# An antibody Fv against a bacterial cyclophilin-like domain

This site poses a problem of mixed chemistry. Aromatic and aliphatic side chains, mostly on beta strands, lie among both acids and bases, so a binder must cover nonpolar surface without stranding a charge or crowding it with a like one. The target is a bacterial cyclophilin-like domain-containing protein, and the binder is an antibody Fv.

Target sequence: MSKLIIEVNGCNLVATLTDNSSVAALKKLLADGSVTIDMHDFSNFEKVGDFPTELPTNDEQIDTDYGDLILYLGKRFVIYYDKNSWNFTKLGHIDNITQNELKSILGDGDVTANLSLEK

Starting binder: VH: QVQLVQSGGGLVQPGGSLRVSCAASGFTSENSNMDWVRQAPGKGFEWVGRSGSKLRDYTTEYAASVRGRFTISRHTSEDLLYLELNTVKTEDTAVYFCARVDNDDDEPPYSEYALSIWGQGTMVTVSS VL: DIQMTQSPSSVSASVGDRVIITCRASQGIYWYLAWYQQKPGRAPRLLIYDADYLLSGVPSRFSGRGSGTEFTLTINSLQPEDFATYYCQQDYTSTVTFGGGTKVEIK

Modelled complex:
């Protein structure tokens, strides 16, 4: 299965992607190179920013937690670092990380994330 | 079918206390953030505060204008939301609305922060 | 707190007119803006969330645009039922704030 690399604050986060049409579109977006997303905090549980284009959704009621990667409203890329619950499309989950490690890497305030496919 | 029905309100003297209630029907209120918003006669809206969902341990936030004087609480098993107004002032005179951040299972999904469902409003008059 | 400034405070218009209402935030709020319609004696009705997403059941003559600090609500062919007061609202921070309102009146 393809892995997503999220480069942020000099660290690489490796995520396992789910298997749906939204992820298929994400892989197509990343096929020609990496994508940069400027992200900000919202409600003390997520970093969020816009993809450069809209992606198809596969929304369902999901309880999210740290490490979850979400597509919201077809254009919001979301990295959760605490709990939420809403109608979301799951893109994947960051491998082998604790909540404290993730929060430390993401830091407070705005970040720029660079997304690419592994390999 | 999904609605918020308010009760309470009325006339209260400055410095007094009053309770406004909000009953949810057609949905489980503990899964939603619930807000109080007020509208003075002939004026716009002022947010009063929020009770976080069960996921947020029902933590509360208040506008500076009411912090320390008003209390938001829930009776979770009865799907009730309360606003306790204490040490009221004449500038607290308003119609008080309860509102839900949308967490409805209906399609399509709505914003997790917009106030999609509002109660009918309850008038609170602070007068000597 | 983030201040929300609406303009105009009122507009006189005829059925069929295009009406544009502006909302300005005192600081960037990204897309965290909603629009509400209120008729006298009634609770507000949510029309638009996330700046430009129209609620199901709201007529397509309503549209929203904007991001950051500048937002607009457009009514593209005013109908008799659209005479009301319109409010914007931000929820980017934990403190929710509303615009002062725009009253749309019959000419």
């Amino acid at each position: 299965m393809s892995k997503l690399i999220i480069e942020v604050n000099g660290c690489n986060l490796v995520a396992t992607l789910t298997d749906n049409s939204s992820v298929a579109a994400l892989k197509k977006l990343l096929a020609d190179g990496s994508v940069t997303i400027d992200m900000h905090d919202f409600s003390n549980f997520e970093k969020v920013g816009d993809f450069p284009t809209e992606l198809p959704t596969n929304d369902e009621q999901i309880d999210t937690d740290y490490g979850d990667l979400i597509l919201y409203l077809g254009k919001r890329f979301v990295i959760y670092y605490d709990k939420n619950s809403w109608n979301f499309t799951k893109l994947g989950h960051i491998d082998n990380i604790t909540q404290n490690e993730l929060k430390s890497i993401l830091g407070d305030g705005d970040v720029t994330a660079n997304l690419s496919l592994e390999k | 079918q999904v609605q918020l029905v308010q009760s309470g309100g009325g006339l209260v003297q400055p410095g007094g206390s009053l309770r406004v209630s909000c009953a949810a029907s057609g949905f489980t209120s503990e899964n939603s953030n619930m807000d109080w918003v007020r509208q003075a006669p002939g004026k716009g809206f002022e947010w009063v505060g929020r009770s976080g969902s069960k996921l947020r341990d029902y933590t509360t936030e208040y506008a500076a204008s009411v912090r320390g004087r008003f209390t938001i609480s829930r009776h979770t098993s009865e799907d009730l939301l309360y606003l306790e107004l204490n040490t009221v002032k004449t500038e607290d005179t308003a119609v008080y609305f309860c509102a839900r951040v949308d967490n409805d299972d209906d399609e399509p999904p709505y914003s997790e922060y917009a106030l999609s469902i509002w109660g009918q409003g309850t008038m609170v008059t602070v007068s000597s | 707190d983030i201040q929300m400034t609406q303009s105009p405070s009122s507009v006189s218009a005829s059925v069929g007119d295009r009406v544009i209402i502006t909302c300005r935030a005192s600081q960037g709020i990204y897309w965290y803006l909603a629009w509400y319609q209120q008729k006298p004696g009634r609770a507000p009705r949510l029309l638009i969330y996330d700046a430009d997403y129209l609620l199901s059941g709201v007529p397509s003559r309503f549209s929203g645009r904007g991001s950051g600090t500048e937002f607009t609500l457009t009514i593209n062919s005013l109908q008799p039922e659209d005479f009301a007061t319109y409010y914007c609202q931000q929820d980017y921070t934990s403190t929710v704030t509303f615009g002062g309102g725009t009253k749309v009146e019959i000419k």

Numbering runs sequentially along each chain rather than by an antibody scheme, and binder residues are labelled heavy or light. All structures and effects come from comparing predicted complexes, not from measurement. Each mutant is built on and judged against the template, meaning the best design so far.

1. The first mutant combines L to W at heavy position 55, D to S at heavy 102 and D to W at light 50. Heavy L55 lies against target K83 and N84, heavy D102 grazes target W86, and light D50 touches target L73 and forms a salt bridge with R76. Carrying these substitutions, the binder is predicted to interact far more weakly than the starting design. It finds no reliable placement on the target. Losing the salt bridge and adding bulky indoles are both plausible causes, but they cannot be separated.

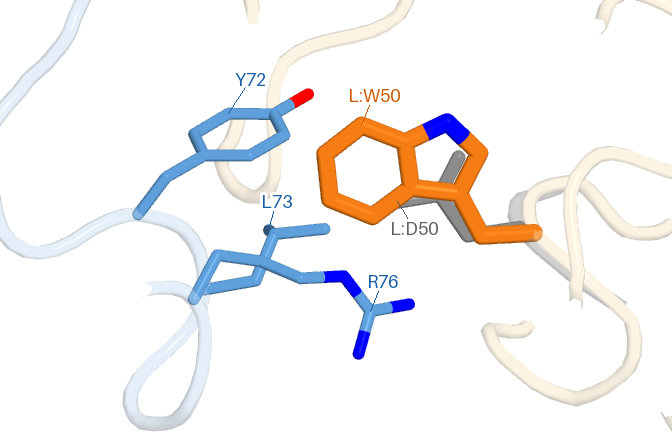
Light D50W laid onto the earlier pose near target Y72, L73 and R76, with the old side chain gray, the new one orange and target residues blue. Each close-up shows one of several predicted models, with close polar atoms joined by dashes; the text counts only contacts that most of the models share.

2. Next comes Y to Q at heavy position 110, in CDR-H3, where the tyrosine makes a backbone hydrogen bond to target W86. This mutant looks like an improvement in the prediction and becomes the template. Heavy Q110 keeps that bond and adds a backbone bond to target Y72. Because the gain involves backbone, a slimmer, more flexible side chain probably lets the loop settle better.

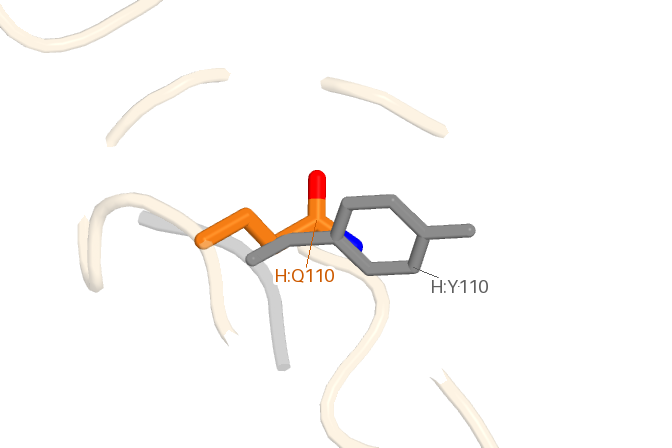
Heavy Y110Q, with no target residue close enough to be drawn.

3. This mutant pairs P to L at heavy position 109 with Y to E at light 53. The proline brushes target D59, L73 and N87, while the tyrosine, in CDR-L2, rests on target L73 and K75 and hydrogen-bonds to the L73 backbone. With these substitutions, the modelled binder holds the target far less firmly. Light E53 keeps touching target L73 and pairs with K75, but heavy L109 makes no lasting contact. Heavy V101 loses target W86, heavy Y113 loses its bond to target S43, and light Y49 leaves target L73. Such scattered losses suggest a shifted interface, which either substitution could cause.

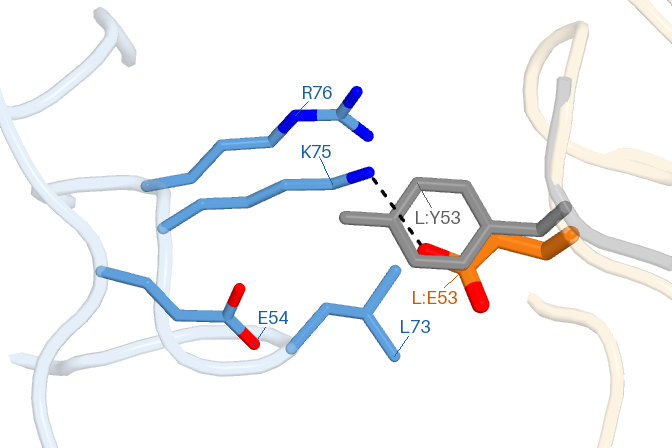
Light Y53E with target E54, L73, K75 and R76.

4. Three substitutions fall in CDR-H3: D to G at heavy position 105, P to L at 109 and E to N at 112. Heavy D105 contacts target Q61, heavy P109 makes the light contacts just described, and heavy E112 hydrogen-bonds to target N84 and lies against W86. Predicted affinity is diminished relative to the template. Heavy L109 now reaches target W86 and N87, but heavy G105 has no persistent partner and heavy N112 only skims target F42. Heavy D102 replaces heavy V101 against target W86, and heavy Q110 loses its backbone bonds. The loop seems to rearrange at the expense of its earlier anchoring.

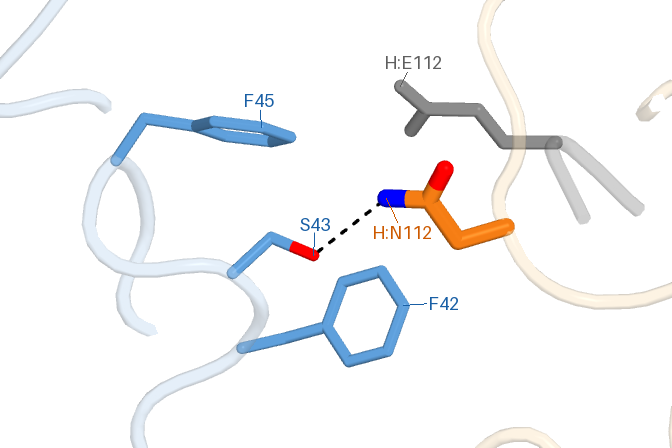
Heavy E112N with target F42, S43 and F45, the old binder laid onto the new pose.

5. The light chain takes Y to R at position 30, Y to R at 49 and D to E at 50. Light Y30 sits against target H40 and hydrogen-bonds to D110, framework residue light Y49 covers target L73, and light D50 pairs with target R76. This combination is expected to weaken the complex greatly. No dependable binding geometry emerges. Glutamate keeps the charge, so the trouble may be its extra length, the loss of the aromatic rings, or new arginines facing a patch that already has basic residues.

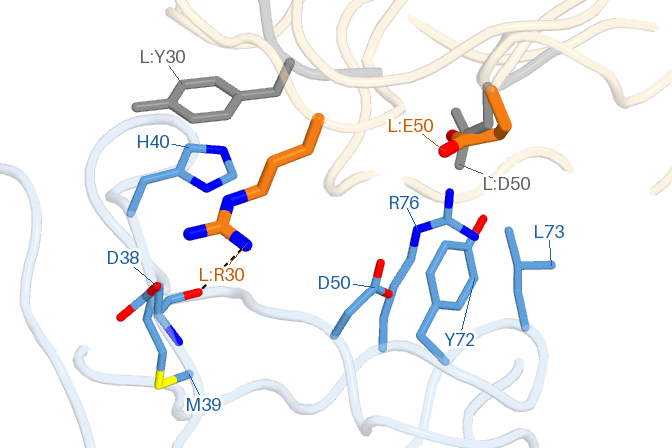
Light Y30R and D50E with target D38, M39, H40, D50, Y72, L73 and R76.

6. Here the substitutions are D to N at heavy position 105, D to S at light 52 and Y to R at light 53. Heavy D105 meets target Q61, light D52 grazes target K75, and light Y53 lies over target L73 and K75. One would expect this variant to bind about as tightly as the template, which stays in place. Heavy N105 retains target Q61, and light S52 has no stable contact. Light R53 keeps the packing and backbone bond with target L73 and gains a salt bridge to E54, but approaches the like charge of R76. Heavy P109 gains target D59, while the bonds from heavy Q110 to target Y72 and heavy Y113 to target S43 disappear. Gains and losses apparently cancel.

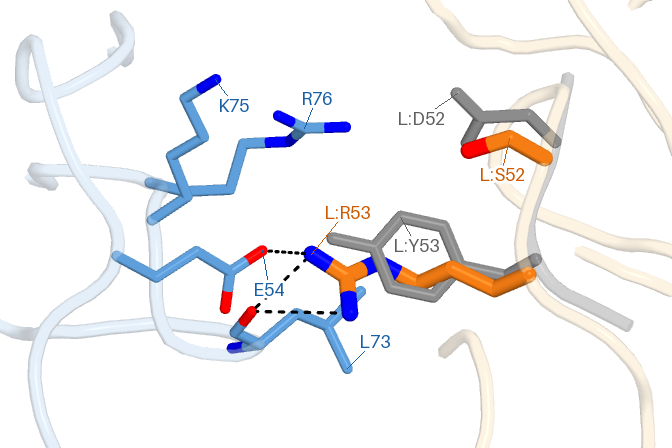
Light Y53R and D52S with target E54, L73, K75 and R76.

7. This mutant has Y to W at light position 32 and D to L at light 50. The tyrosine, in CDR-L1, hydrogen-bonds to target H40 and nestles against H40 and F42, and the aspartate pairs with target R76. Carrying both, the binder forms a much weaker predicted interaction than the template. Its position on the target is uncertain. Leucine cannot balance an arginine's charge, and tryptophan may not fit the tyrosine's space, so either could be responsible.

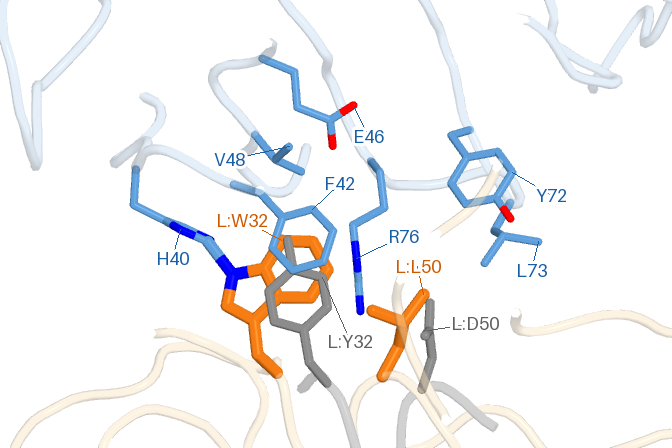
Light Y32W and D50L with target H40, F42, E46, V48, Y72, L73 and R76.

8. Now Y to R at light position 53 is made alone, replacing the ring that covers target L73 and K75. The mutant looks like a step backward in the model. The arginine again contacts target L73, pairs with E54 and sits near R76, and the same heavy-chain bonds to target Y72 and S43 vanish. Repulsion probably outweighs the new salt bridge. By comparison, one or both of the other substitutions in mutant 6 seem to offset this cost.

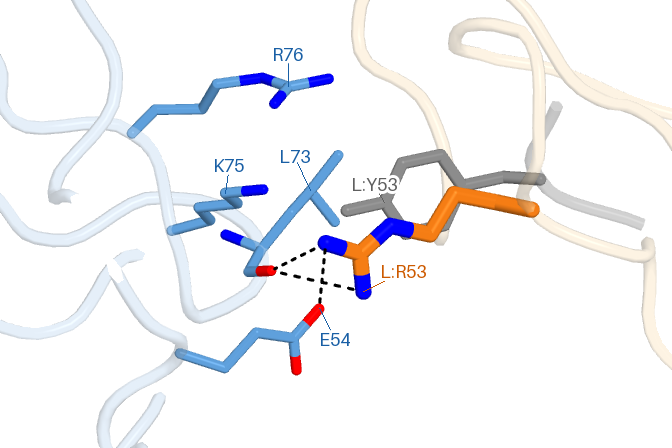
Light Y53R with target E54, L73, K75 and R76.

9. This mutant combines R to D at heavy position 56, S to M at heavy 111 and D to L at light 50. Heavy R56, in CDR-H2, leans on target F45 and hydrogen-bonds to N84 and the K83 backbone. Heavy S111 lightly touches target Y72 and W86, and light D50 pairs with target R76. With these changes, the binder is computed to hold the target much less firmly. No trustworthy pose results. Aspartate lacks arginine's reach and hydrogen-bond donors, which may matter. Light D50 has also been replaced in every mutant so far whose pose dissolves, though never alone.

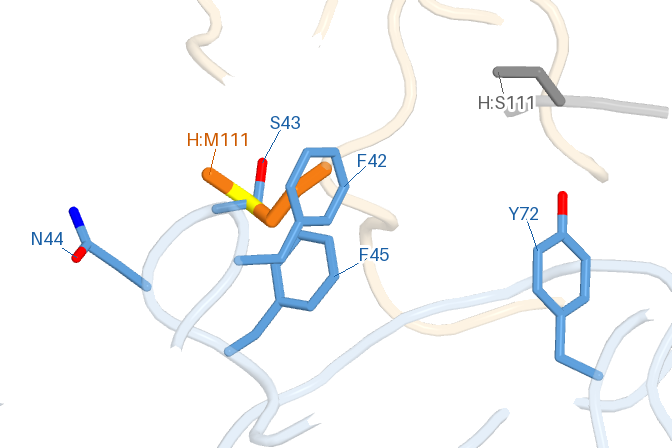
Heavy S111M laid onto the earlier pose, with target F42, S43, N44, F45 and Y72.

10. The substitution E to R at heavy position 112 reverses the charge of a residue that hydrogen-bonds to target N84 and rests against W86. Predicted affinity falls far below the template's. Yet heavy R112 contacts target F42 and W86, forms a salt bridge with E46 and hydrogen-bonds to Y80. The bond to target N84 goes, as does heavy V101's contact with target W86, but the contacts do not explain so large a drop. An attractive new ion pair does not guarantee a better complex.

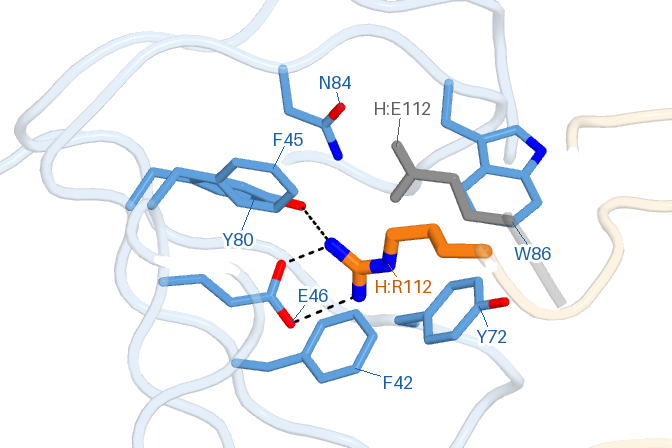
Heavy E112R with target F42, F45, E46, Y72, Y80, N84 and W86.

11. In CDR-L2, L to Q at light position 55 changes a residue with no regular target contact. This is expected to leave the complex about as strong as before, and the template is kept. Glutamine finds no partner either, and the loss of heavy Y113's bond to target S43 has little apparent cost. The position probably lies outside the working interface.

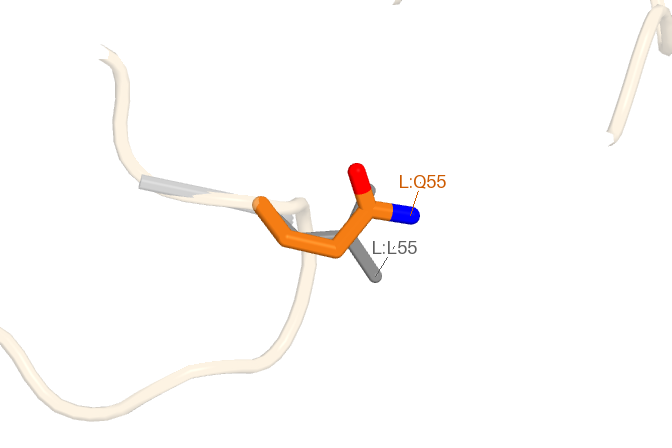
Light L55Q, with no target residue close enough to be drawn.

12. This mutant brings together D to G at heavy position 105, Y to E at light 53 and D to Y at light 91. Heavy D105 touches target Q61, light Y53 covers target L73 and K75, and light D91, in CDR-L3, grazes target F42. One would expect this variant to bind more tightly than the template, and all three substitutions are carried forward. Light E53 stays against target L73 and forms a salt bridge with K75, light Y91 still only skims target F42, and heavy G105 gives up target Q61. Heavy E112 moves from target N84 and W86 to F42, and heavy Q110 loses its bond to target W86. An acid plausibly suits this basic patch, but no substitution can take sole credit. Light E53 and heavy G105 each appeared in a poorer mutant alongside heavy L109, which casts suspicion on that leucine.

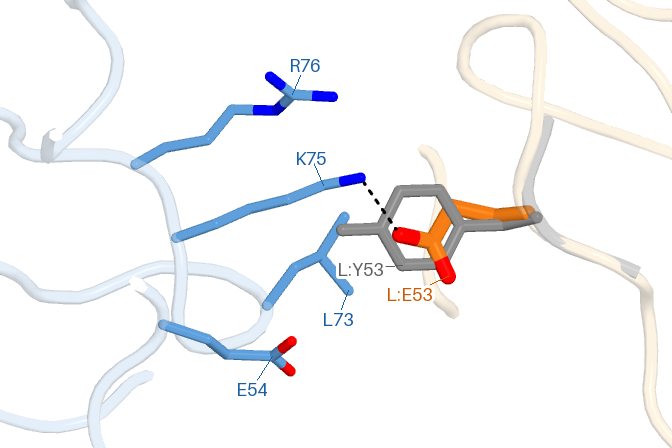
Light Y53E with target E54, L73, K75 and R76.

13. Next is P to D at heavy position 109, where the proline now brushes target Y72 and W86. Carrying aspartate, the binder has a weaker predicted interaction than the template. The new residue makes no sustained contact, and heavy E112 loses target F42. Since both leucine mutants also fare poorly, proline's contribution is probably to constrain the loop.

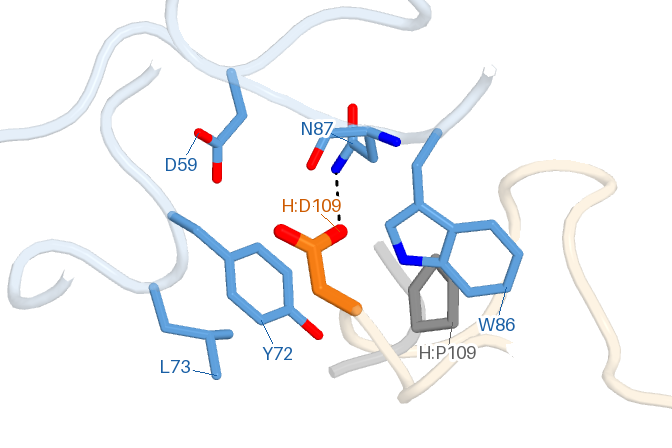
Heavy P109D with target D59, Y72, L73, W86 and N87.

14. This mutant pairs P to G at heavy position 108 with Q to R at heavy 110. The proline has no consistent target contact, and the glutamine makes a backbone bond to target Y72. The pair looks like an improvement in the computed complex, and both enter the template. Heavy R110 keeps the backbone bond, forms a salt bridge with target E46 and lies against Y72, W86 and F88. Heavy G108 grazes target Y72 and W86, and light W31 gains contact with target D50. Arginine suits an acid surrounded by aromatic rings, and glycine may give the loop freedom to deliver it, though their effects are not separated.

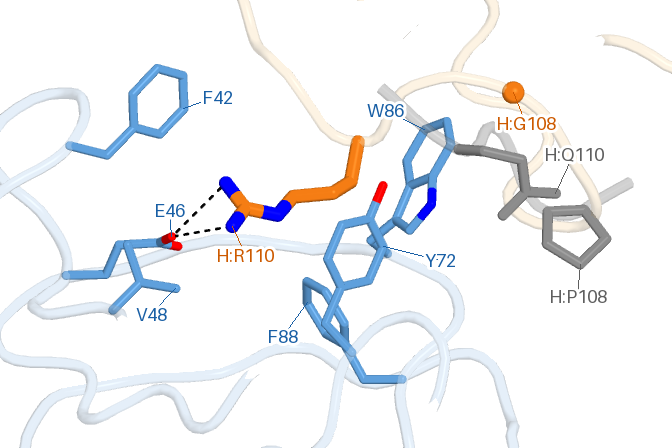
Heavy Q110R and P108G with target F42, E46, V48, Y72, W86 and F88, the old binder laid onto the new pose.

15. The substitution G to H at heavy position 105 adds a side chain where glycine just reaches target Q61, W86 and N87. With histidine, the modelled binder holds the target about as firmly, so glycine stays. Heavy H105 makes no enduring contact, suggesting a tolerant position at the edge of the site.

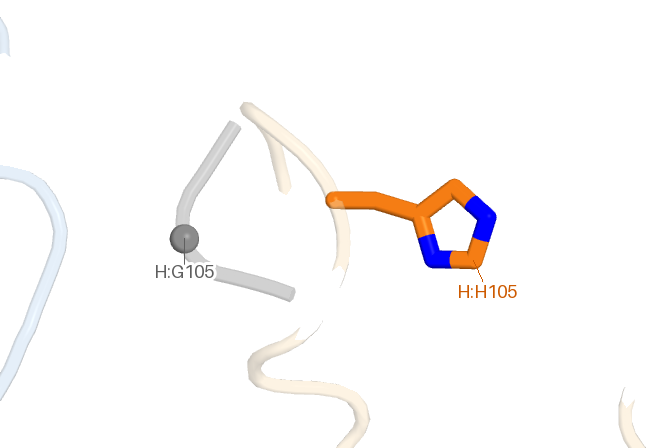
Heavy G105H, the old binder laid onto the new pose, with no target residue close enough to be drawn.

The best design overall is mutant 14, which carries heavy G105, G108 and R110 with light E53 and Y91. Its interface is modelled with confidence, and it is predicted to bind far better than the starting design.

Final binder: VH: QVQLVQSGGGLVQPGGSLRVSCAASGFTSENSNMDWVRQAPGKGFEWVGRSGSKLRDYTTEYAASVRGRFTISRHTSEDLLYLELNTVKTEDTAVYFCARVDNDGDEGPRSEYALSIWGQGTMVTVSS VL: DIQMTQSPSSVSASVGDRVIITCRASQGIYWYLAWYQQKPGRAPRLLIYDADELLSGVPSRFSGRGSGTEFTLTINSLQPEDFATYYCQQYYTSTVTFGGGTKVEIK

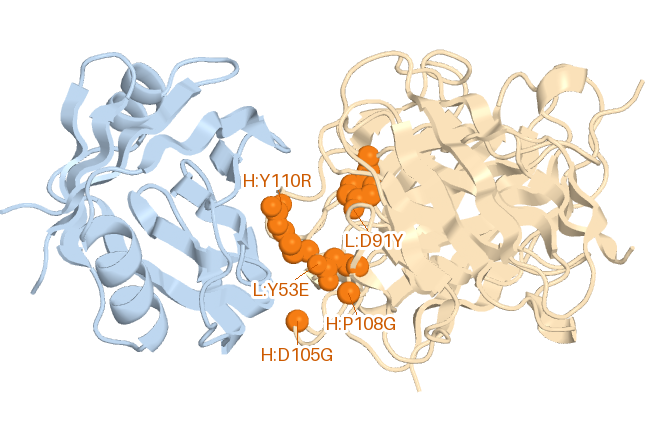
The whole final complex, with the target pale blue, the binder pale orange and side chains that differ from the start as orange spheres.

The predictions favor a light chain that offers aromatics to one patch and acids to another. Light Y30, W31 and Y32 surround target H40, with light W31 extending to target V48 and R76 and light Y32 to target F42. Light D50 pairs with target R76, and light D52 and E53 pair with target K75.

On the heavy chain, they favor a long, flexible cation at position 110, reaching target E46 among Y72, W86 and F88, with glycine at 108 and proline at 109. Heavy S111 and Y113 cover target F42, heavy E112 meets target F45, and heavy N103 meets target W86. Heavy L55 and R56 hold target K83 and N84. Heavy 105 and light 55 appear tolerant.

The predictions disfavor arginine at heavy 112, arginine on its own at light 53, and replacing heavy P109. They also warn against disturbing light D50 or, less certainly, the light-chain tyrosines at 30, 32 and 49 and heavy L55 and R56, although that evidence comes only from combined substitutions.